Designing a minibinder against a HicB family antitoxin

The starting design is a 94-residue minibinder that rests mainly on its second helix, with help from its first. Its target is a HicB family antitoxin from a type II toxin-antitoxin system of Gammaproteobacteria.

Target: MQPYLIEMLWSAEDNAYLCIAPDLPGCSAVGDTPVEAVREMQDAMTAWLEACVAMGREQPQPIAQFRRVA

Starting binder: DSKSLNEELYIVLLKLSSLSSFTKEFIEGAQELRKLLRKLIKSPEPVSDDDIKAVKEVFKELREIAKNESYKEEIEDIEKRLLKILKKKQEEKR

This is the structural model for those sequences.
């Protein structure tokens, strides 16, 4: 799997960690701990990318990490 | 005729994501559905009645937490589409 940026944040309203991947629209996960959230996110990203392959679509380029400007 | 389960999983997950509900319970339901569908994709065994029941239970939970009737209707439409696909896959692999 290509290295895609994962953003993790704490949601006080949900009392949980939320993960998203800016380069993979709609790919998200949640977990009660950071480790659980990352595990769920890796599974979500794998499924997202497998769907791209199955549909014959190009996988997105992992560009979000370069948009983080100093 | 039949599309791959991966393609239909992607469509279902995108439709759920488009509801823009970022509550913990909703995301957890989507995570559970994803795990069930990926397990079915990777398993050499045919889709069972118990598998379909498990999917229905996840959608029941999603409907109960829906913000309004419009979201509830969207969830029901997504469920209907997915169940048709699973039933078709179950019949193809008897």
């Amino acid at each position: 799997m290509q290295p895609y940026l994962i953003e993790m944040l704490w949601s006080a309203e949900d009392n949980a960690y939320l993960c998203i991947a800016p380069d993979l629209p709609g790919c998200s996960a949640v977990g009660d701990t950071p480790v659980e959230a990352v595990r769920e996110m890796q599974d979500a990203m794998t499924a997202w990318l497998e769907a791209c392959v199955a549909m014959g679509r190009e996988q997105p380029q992992p560009i979000a990490q370069f948009r983080r400007v100093a | 005729d039949s599309k791959s389960l991966n393609e239909e999983l992607y469509i279902v997950l995108l439709k759920l994501s488009s509801l823009s509900s970022f509550t913990k319970e909703f995301i957890e339901g989507a995570q559970e559905l994803r795990k069930l569908l990926r397990k079915l994709i990777k398993s050499p065994e045919p889709v069972s009645d118990d598998d379909i029941k498990a999917v229905k239970e996840v959608f029941k939970e999603l409907r109960e937490i829906a913000k309004n009737e419009s979201y509830k209707e969207e969830i029901e439409d997504i469920e209907k589409r997915l169940l048709k696909i699973l039933k078709k896959k179950q019949e193809e692999k008897r």

The binder's second helix crosses the target's strand residues A29 and V30 and reaches the acidic helical residues E40, D43 and E50. From the first helix, binder Y10 lies against target A51. All structures and binding effects here are computed, not measured. Each variant is made from, and compared with, the running best, initially the starting design. Mutations always refer to the binder.

1. What does N6->W/Q31->F/R38->Y do? N6 has no steady contact, Q31 hydrogen-bonds to the backbone of target V30, and R38 forms salt bridges with target D43 and E50. Result: The variant is expected to be a weaker binder, and it has no reliable pose. Phenylalanine cannot supply the hydrogen bond, nor tyrosine the charge, so either loss may contribute.

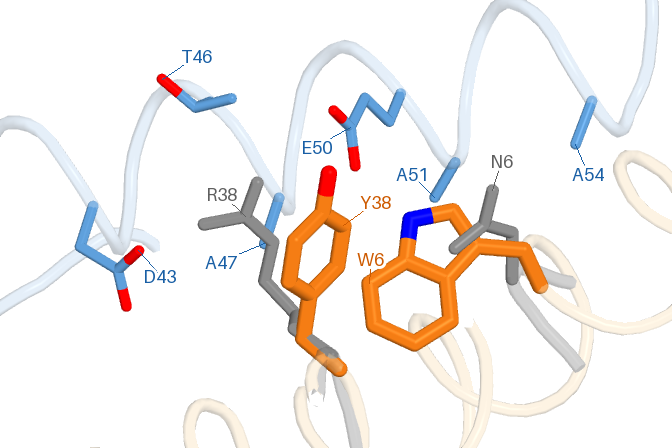
R38->Y and N6->W overlaid on the starting pose near target D43, E50 and A54, with old side chains gray, new ones orange and target residues blue. These views use one predicted model apiece and draw its polar contacts as dashes; the discussion ignores those that don't recur across predictions.

2. How does N6->R/Q31->I fare? N6 is free of lasting contacts, while Q31 touches target A29, V30 and E40. Result: Weaker binding is expected, with no dependable placement on the target. Isoleucine has no side-chain group to bond with the strand's backbone, a plausible cause, though the arginine may also matter.

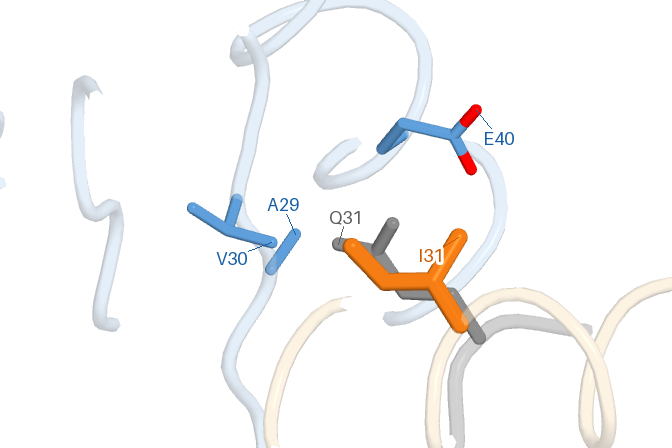
Q31->I overlaid on the starting pose beside target A29, V30 and E40.

3. What follows from E7->V/K24->I/I27->W? E7 grazes target A54 and M55, K24 pairs with target D32 and contacts D14 and A16, and I27 lies on target A29 and V30. Result: This is expected to be a weaker binder, and its pose is unresolved. The lost lysine charge or a bulky tryptophan crowding the strand could be responsible.

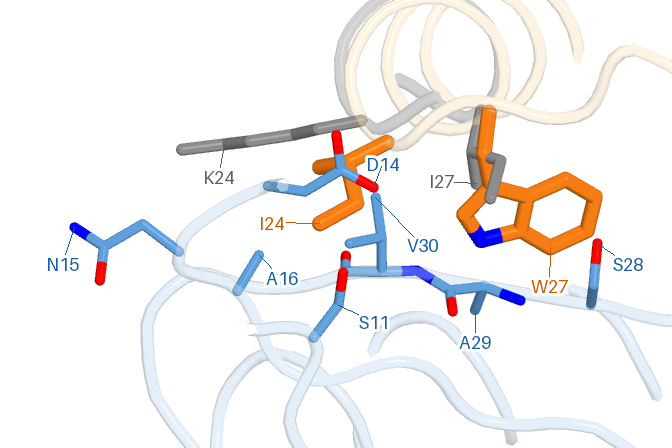
K24->I and I27->W overlaid on the starting pose near target D14, A16, A29 and V30.

4. What happens with R34->V/R38->Y? R34 rests on target A44 and A47, and R38 reaches target D43 and E50. Result: The prediction is a weaker binder of uncertain placement. Removing both arginines probably leaves this acidic helix without the long, positive side chains that complement it.

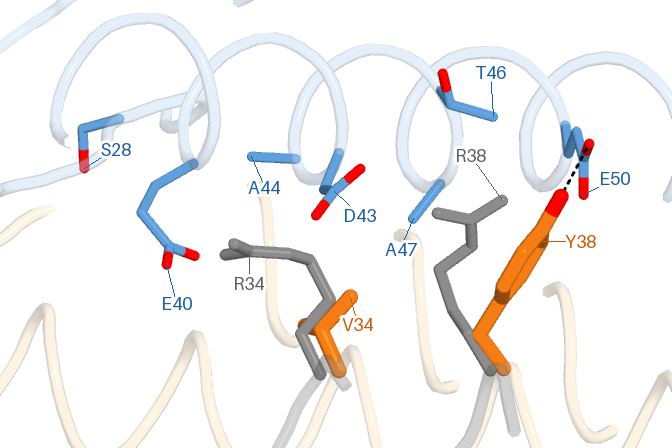
R38->Y and R34->V near target E40, D43, A44, A47 and E50.

5. What is the effect of N6->D/I27->N? N6 makes no regular contact, and I27 covers target A29 and V30. Result: Binding is expected to be about the same, so the starting design stays. D6 remains out of contact, while N27 keeps target V30 and hydrogen-bonds to S28. Binder Y10 also gains a hydrogen bond to target E50. These polar contacts may offset the lost hydrophobic packing.

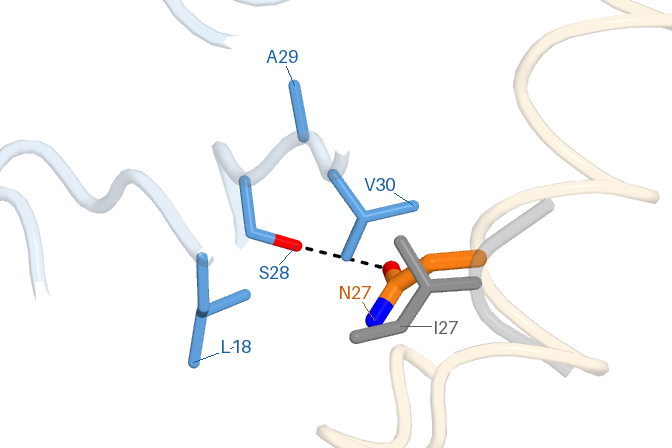
I27->N beside target L18, S28, A29 and V30.

6. How does Y10->A compare? The tyrosine lies against target A51. Result: The variant is expected to bind about as well and is not kept. The ring may contribute little at this stage, but the variant's pose is too uncertain to establish that.

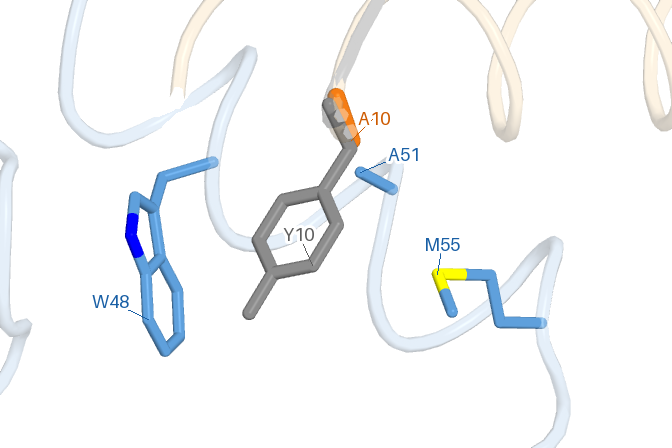
Y10->A overlaid on the starting pose near target W48, A51 and M55.

7. What does T23->S change? This loop threonine only brushes target D14. Result: The variant is expected to be a stronger binder and becomes the running best. S23 brushes D14 just as lightly, and binder Y10 gains a hydrogen bond to target E50. That bond also appears in variant 5 without an overall gain, so the contacts do not readily explain the improvement.

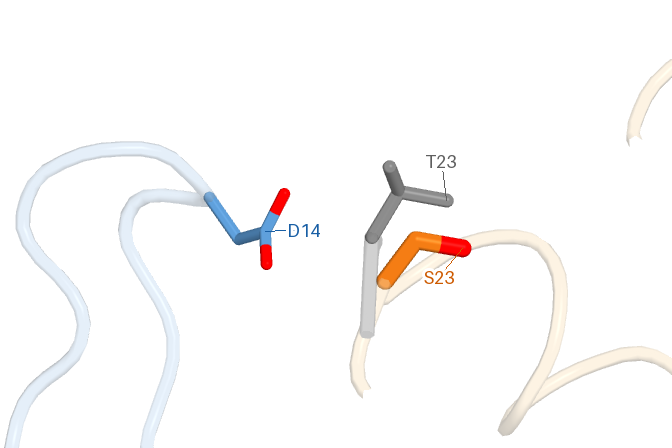
T23->S beside target D14.

8. What comes of E7->D/Y10->Q/F22->Y? E7 now rests on target A54, Y10 contacts target E50, A51 and A54, and F22 skims target D14. Result: A weaker binder is expected, with no trustworthy pose. A shorter side chain at 7 and the missing ring at 10 might reduce packing on the target helix, although variant 6 cautions against blaming the ring alone.

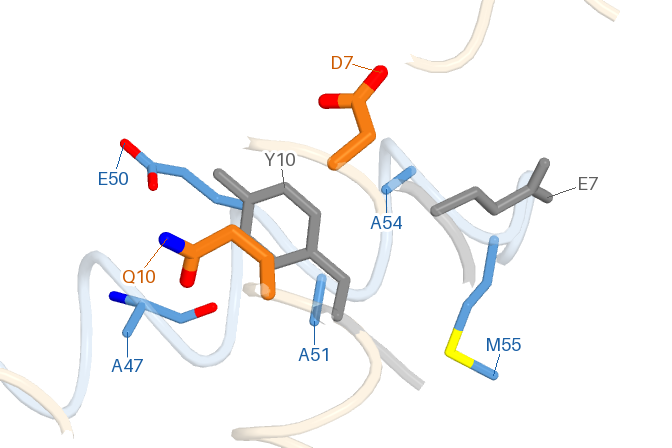
Y10->Q and E7->D near target A47, E50, A51, A54 and M55.

9. How does I27->L/E28->P/K35->H turn out? I27 lies along target S28, A29 and V30, E28 touches target V30 near the like-charged D32, and K35 forms a salt bridge with target E40. Result: This variant is expected to be a much stronger binder, and it takes over as the running best. L27 keeps the strand contacts, P28 has no steady partner, and H35 hydrogen-bonds to E40. Binder Y10 trades its contact with target A54 and its bond to E50 for packing on A47, while binder I11 reaches A54. Relief of the repulsion from D32 is a reasonable explanation, but no mutation is isolated.

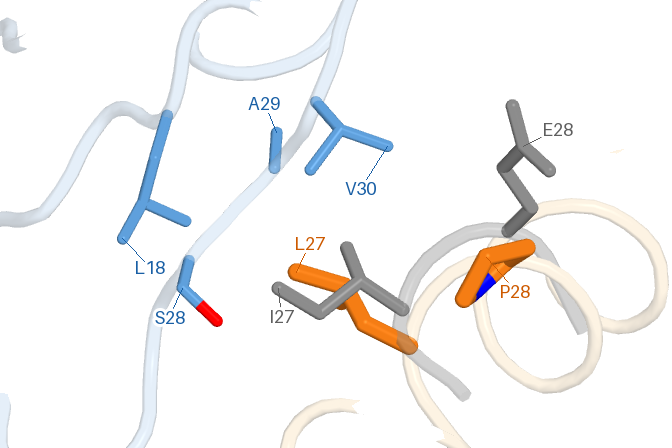
I27->L and E28->P near target L18, S28, A29 and V30.

10. What is the outcome of E7->N/Q31->K/R38->M? E7 touches target A54, Q31 bonds to the backbone of target V30, and R38 pairs with target D43. Result: Much weaker binding is expected, and no pose is convincing. Methionine cannot form the salt bridge, and lysine may be a poor substitute for glutamine's amide against the strand.

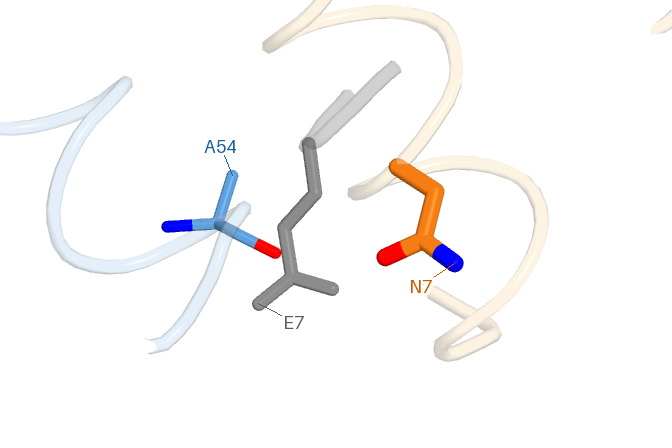
E7->N overlaid on the earlier pose beside target A54.

11. What about Y10->R/L13->W? Y10 spreads over target A47, E50 and A51, while L13 just reaches A47. Result: The variant is expected to be a far weaker binder, with its placement in doubt. A charged group and an added large ring may fit poorly against this alanine-rich surface, though their separate effects are unknown.

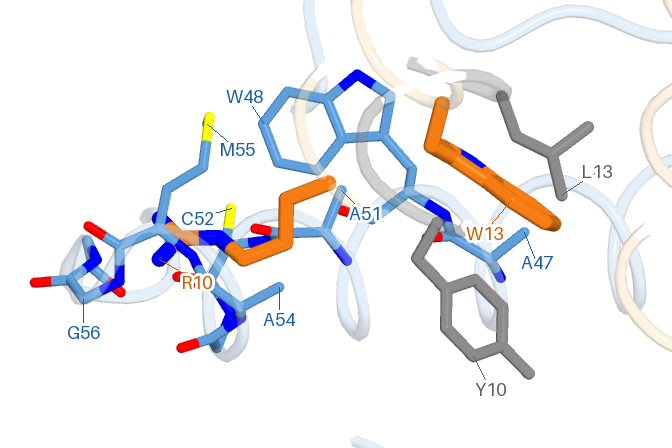
Y10->R and L13->W overlaid on the earlier pose near target A47, W48, A51 and A54.

12. What does L27->N do? The leucine covers target S28, A29 and V30. Result: This mutation alone gives what is expected to be a much weaker binder, lacking a reliable pose. The design seems to depend on hydrophobic packing here. Asparagine is tolerated in variant 5, so the requirement apparently depends on the surrounding sequence.

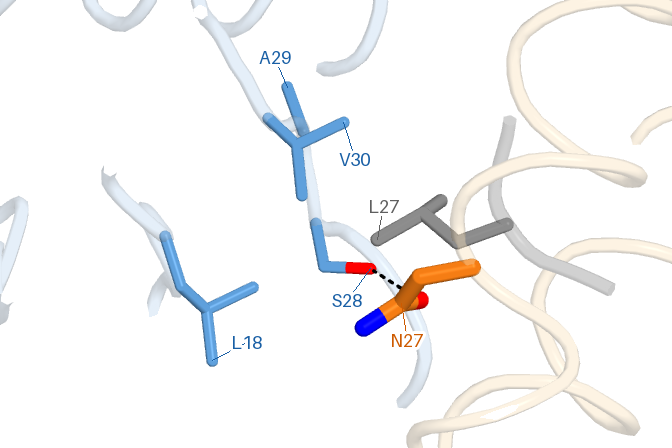
L27->N beside target L18, S28, A29 and V30.

13. How does L27->V fare? The leucine it replaces sits on target S28, A29 and V30. Result: The expectation is a weaker binder. V27 keeps those contacts and adds target L18, but binder Y10 leaves target A47 and binder I11 leaves target A54, among other shifts. The shorter, branched side chain may seat the binder differently, so an extra contact need not mean a better fit.

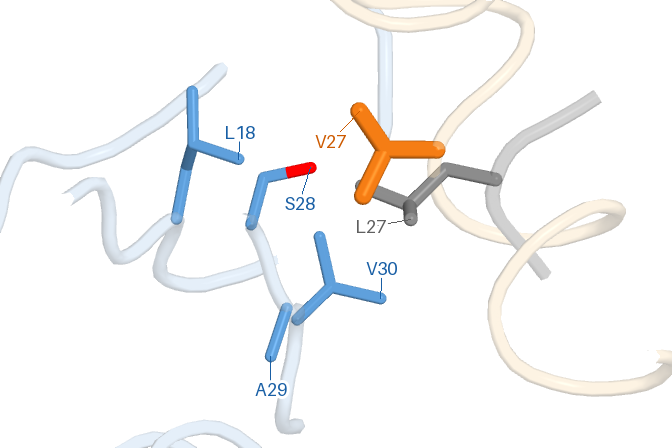
L27->V beside target L18, S28, A29 and V30.

14. What follows from K3->L/E7->M/I11->M? K3 grazes target A54 and M55, E7 touches A54, and I11 rests on both. Result: The variant is expected to be a weaker binder. L3 has no lasting contact, and the methionines meet target M55 but not A54, which binder Y10 picks up as it leaves A47. Added hydrophobicity seems to rearrange this patch without improving it.

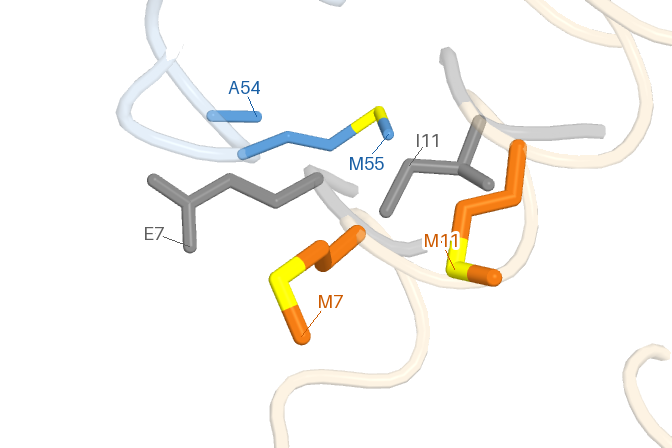
I11->M and E7->M beside target A54 and M55.

15. What happens with L14->Y/P28->K? L14 lies against target W48, A51 and M55, while P28 has no steady contact. Result: A stronger binder is expected, and it becomes the running best. Y14 keeps the packing and adds a hydrogen bond to target R57. K28 lies on target V30 and forms salt bridges with D32 and E36, placing a positive charge where the starting design has a negative one. Binder K3 also bonds to the backbone of target A54, while binder L27 retains only V30. Either mutation, or both, could account for the gain.

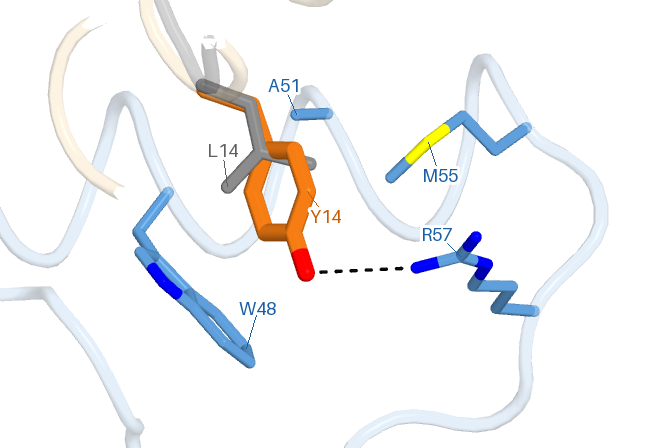
L14->Y beside target W48, A51, M55 and R57.

16. What is the effect of E7->K/K42->H? E7 rests on target A54, and K42 has no regular partner. Result: This is expected to be a much weaker binder. K7 still touches A54, and H42 skims target E50. However, binder K3 loses its backbone bond to A54, and binder R34 and R38 lose their salt bridge and packing, respectively, with target D43. The damage appears indirect, and the mutated residues' own contacts do not explain its size.

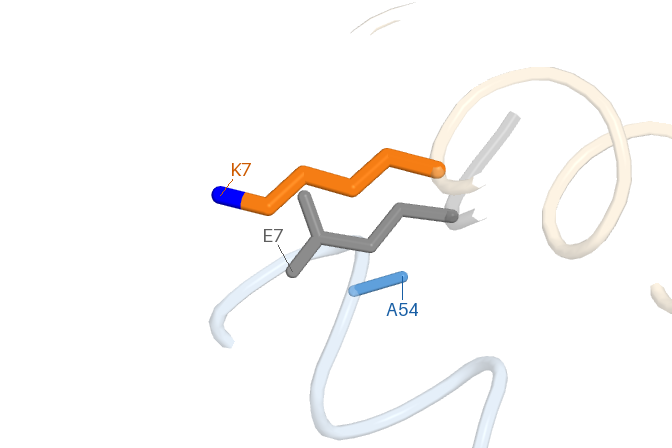
E7->K beside target A54.

17. What does L27->V do alongside Y14 and K28? Here the leucine touches only target V30. Result: Weaker binding is expected. V27 contacts target A29 as well as V30, but binder K28 loses its salt bridges with target D32 and E36. As in variant 13, leucine seems to help position other residues.

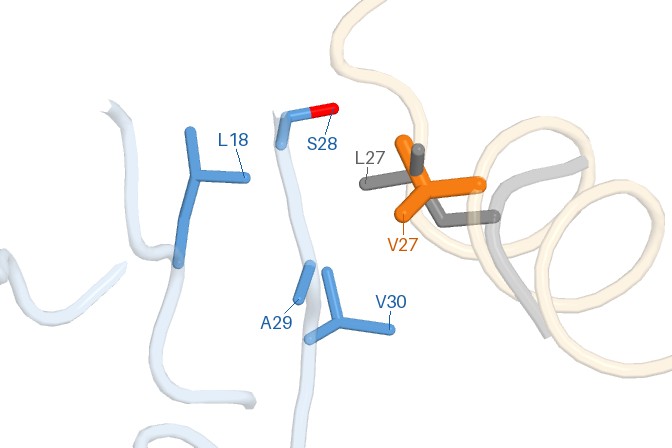
L27->V near target L18, S28, A29 and V30.

The overall best is variant 15, which differs from the start by L14->Y/T23->S/I27->L/E28->K/K35->H. It is expected to be a much stronger binder than the starting design, and its interface is predicted with confidence.

Final binder: DSKSLNEELYIVLYKLSSLSSFSKEFLKGAQELRHLLRKLIKSPEPVSDDDIKAVKEVFKELREIAKNESYKEEIEDIEKRLLKILKKKQEEKR

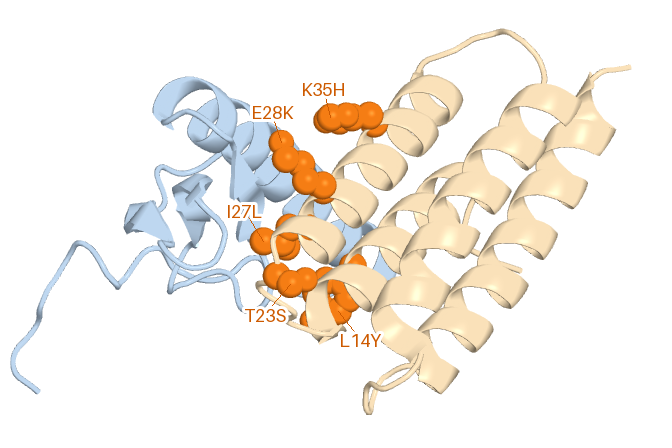
The final complex, with the target pale blue, the binder pale orange and side chains that differ from the start as orange spheres.

The predictions favor a binder that combines nonpolar packing with charges complementary to the target's acidic residues. On the first helix, Y10, I11 and Y14 cover the target's A47, W48, A51, A54 and M55, with the Y14 hydroxyl reaching R57. Binder E7 borders this patch. In the loop, binder F22 meets target I20 and S28, and serine is preferred to threonine at 23.

On the second helix, the predictions favor leucine at 27 against target V30 and glutamine at 31 to bond with that residue's backbone. They also favor positive side chains, with K24 and K28 facing target D32, K28 also reaching E36, and R34 and R38 facing D43. Binder H35 offers a hydrogen bond to target E40.

They argue against valine or asparagine at 27 in the improved designs, an acidic residue at 28, and replacing E7, K24, Q31, R34 or R38. Only the preferences at 23 and 27 are isolated by single mutations, so the rest are inferences from contacts and combined changes.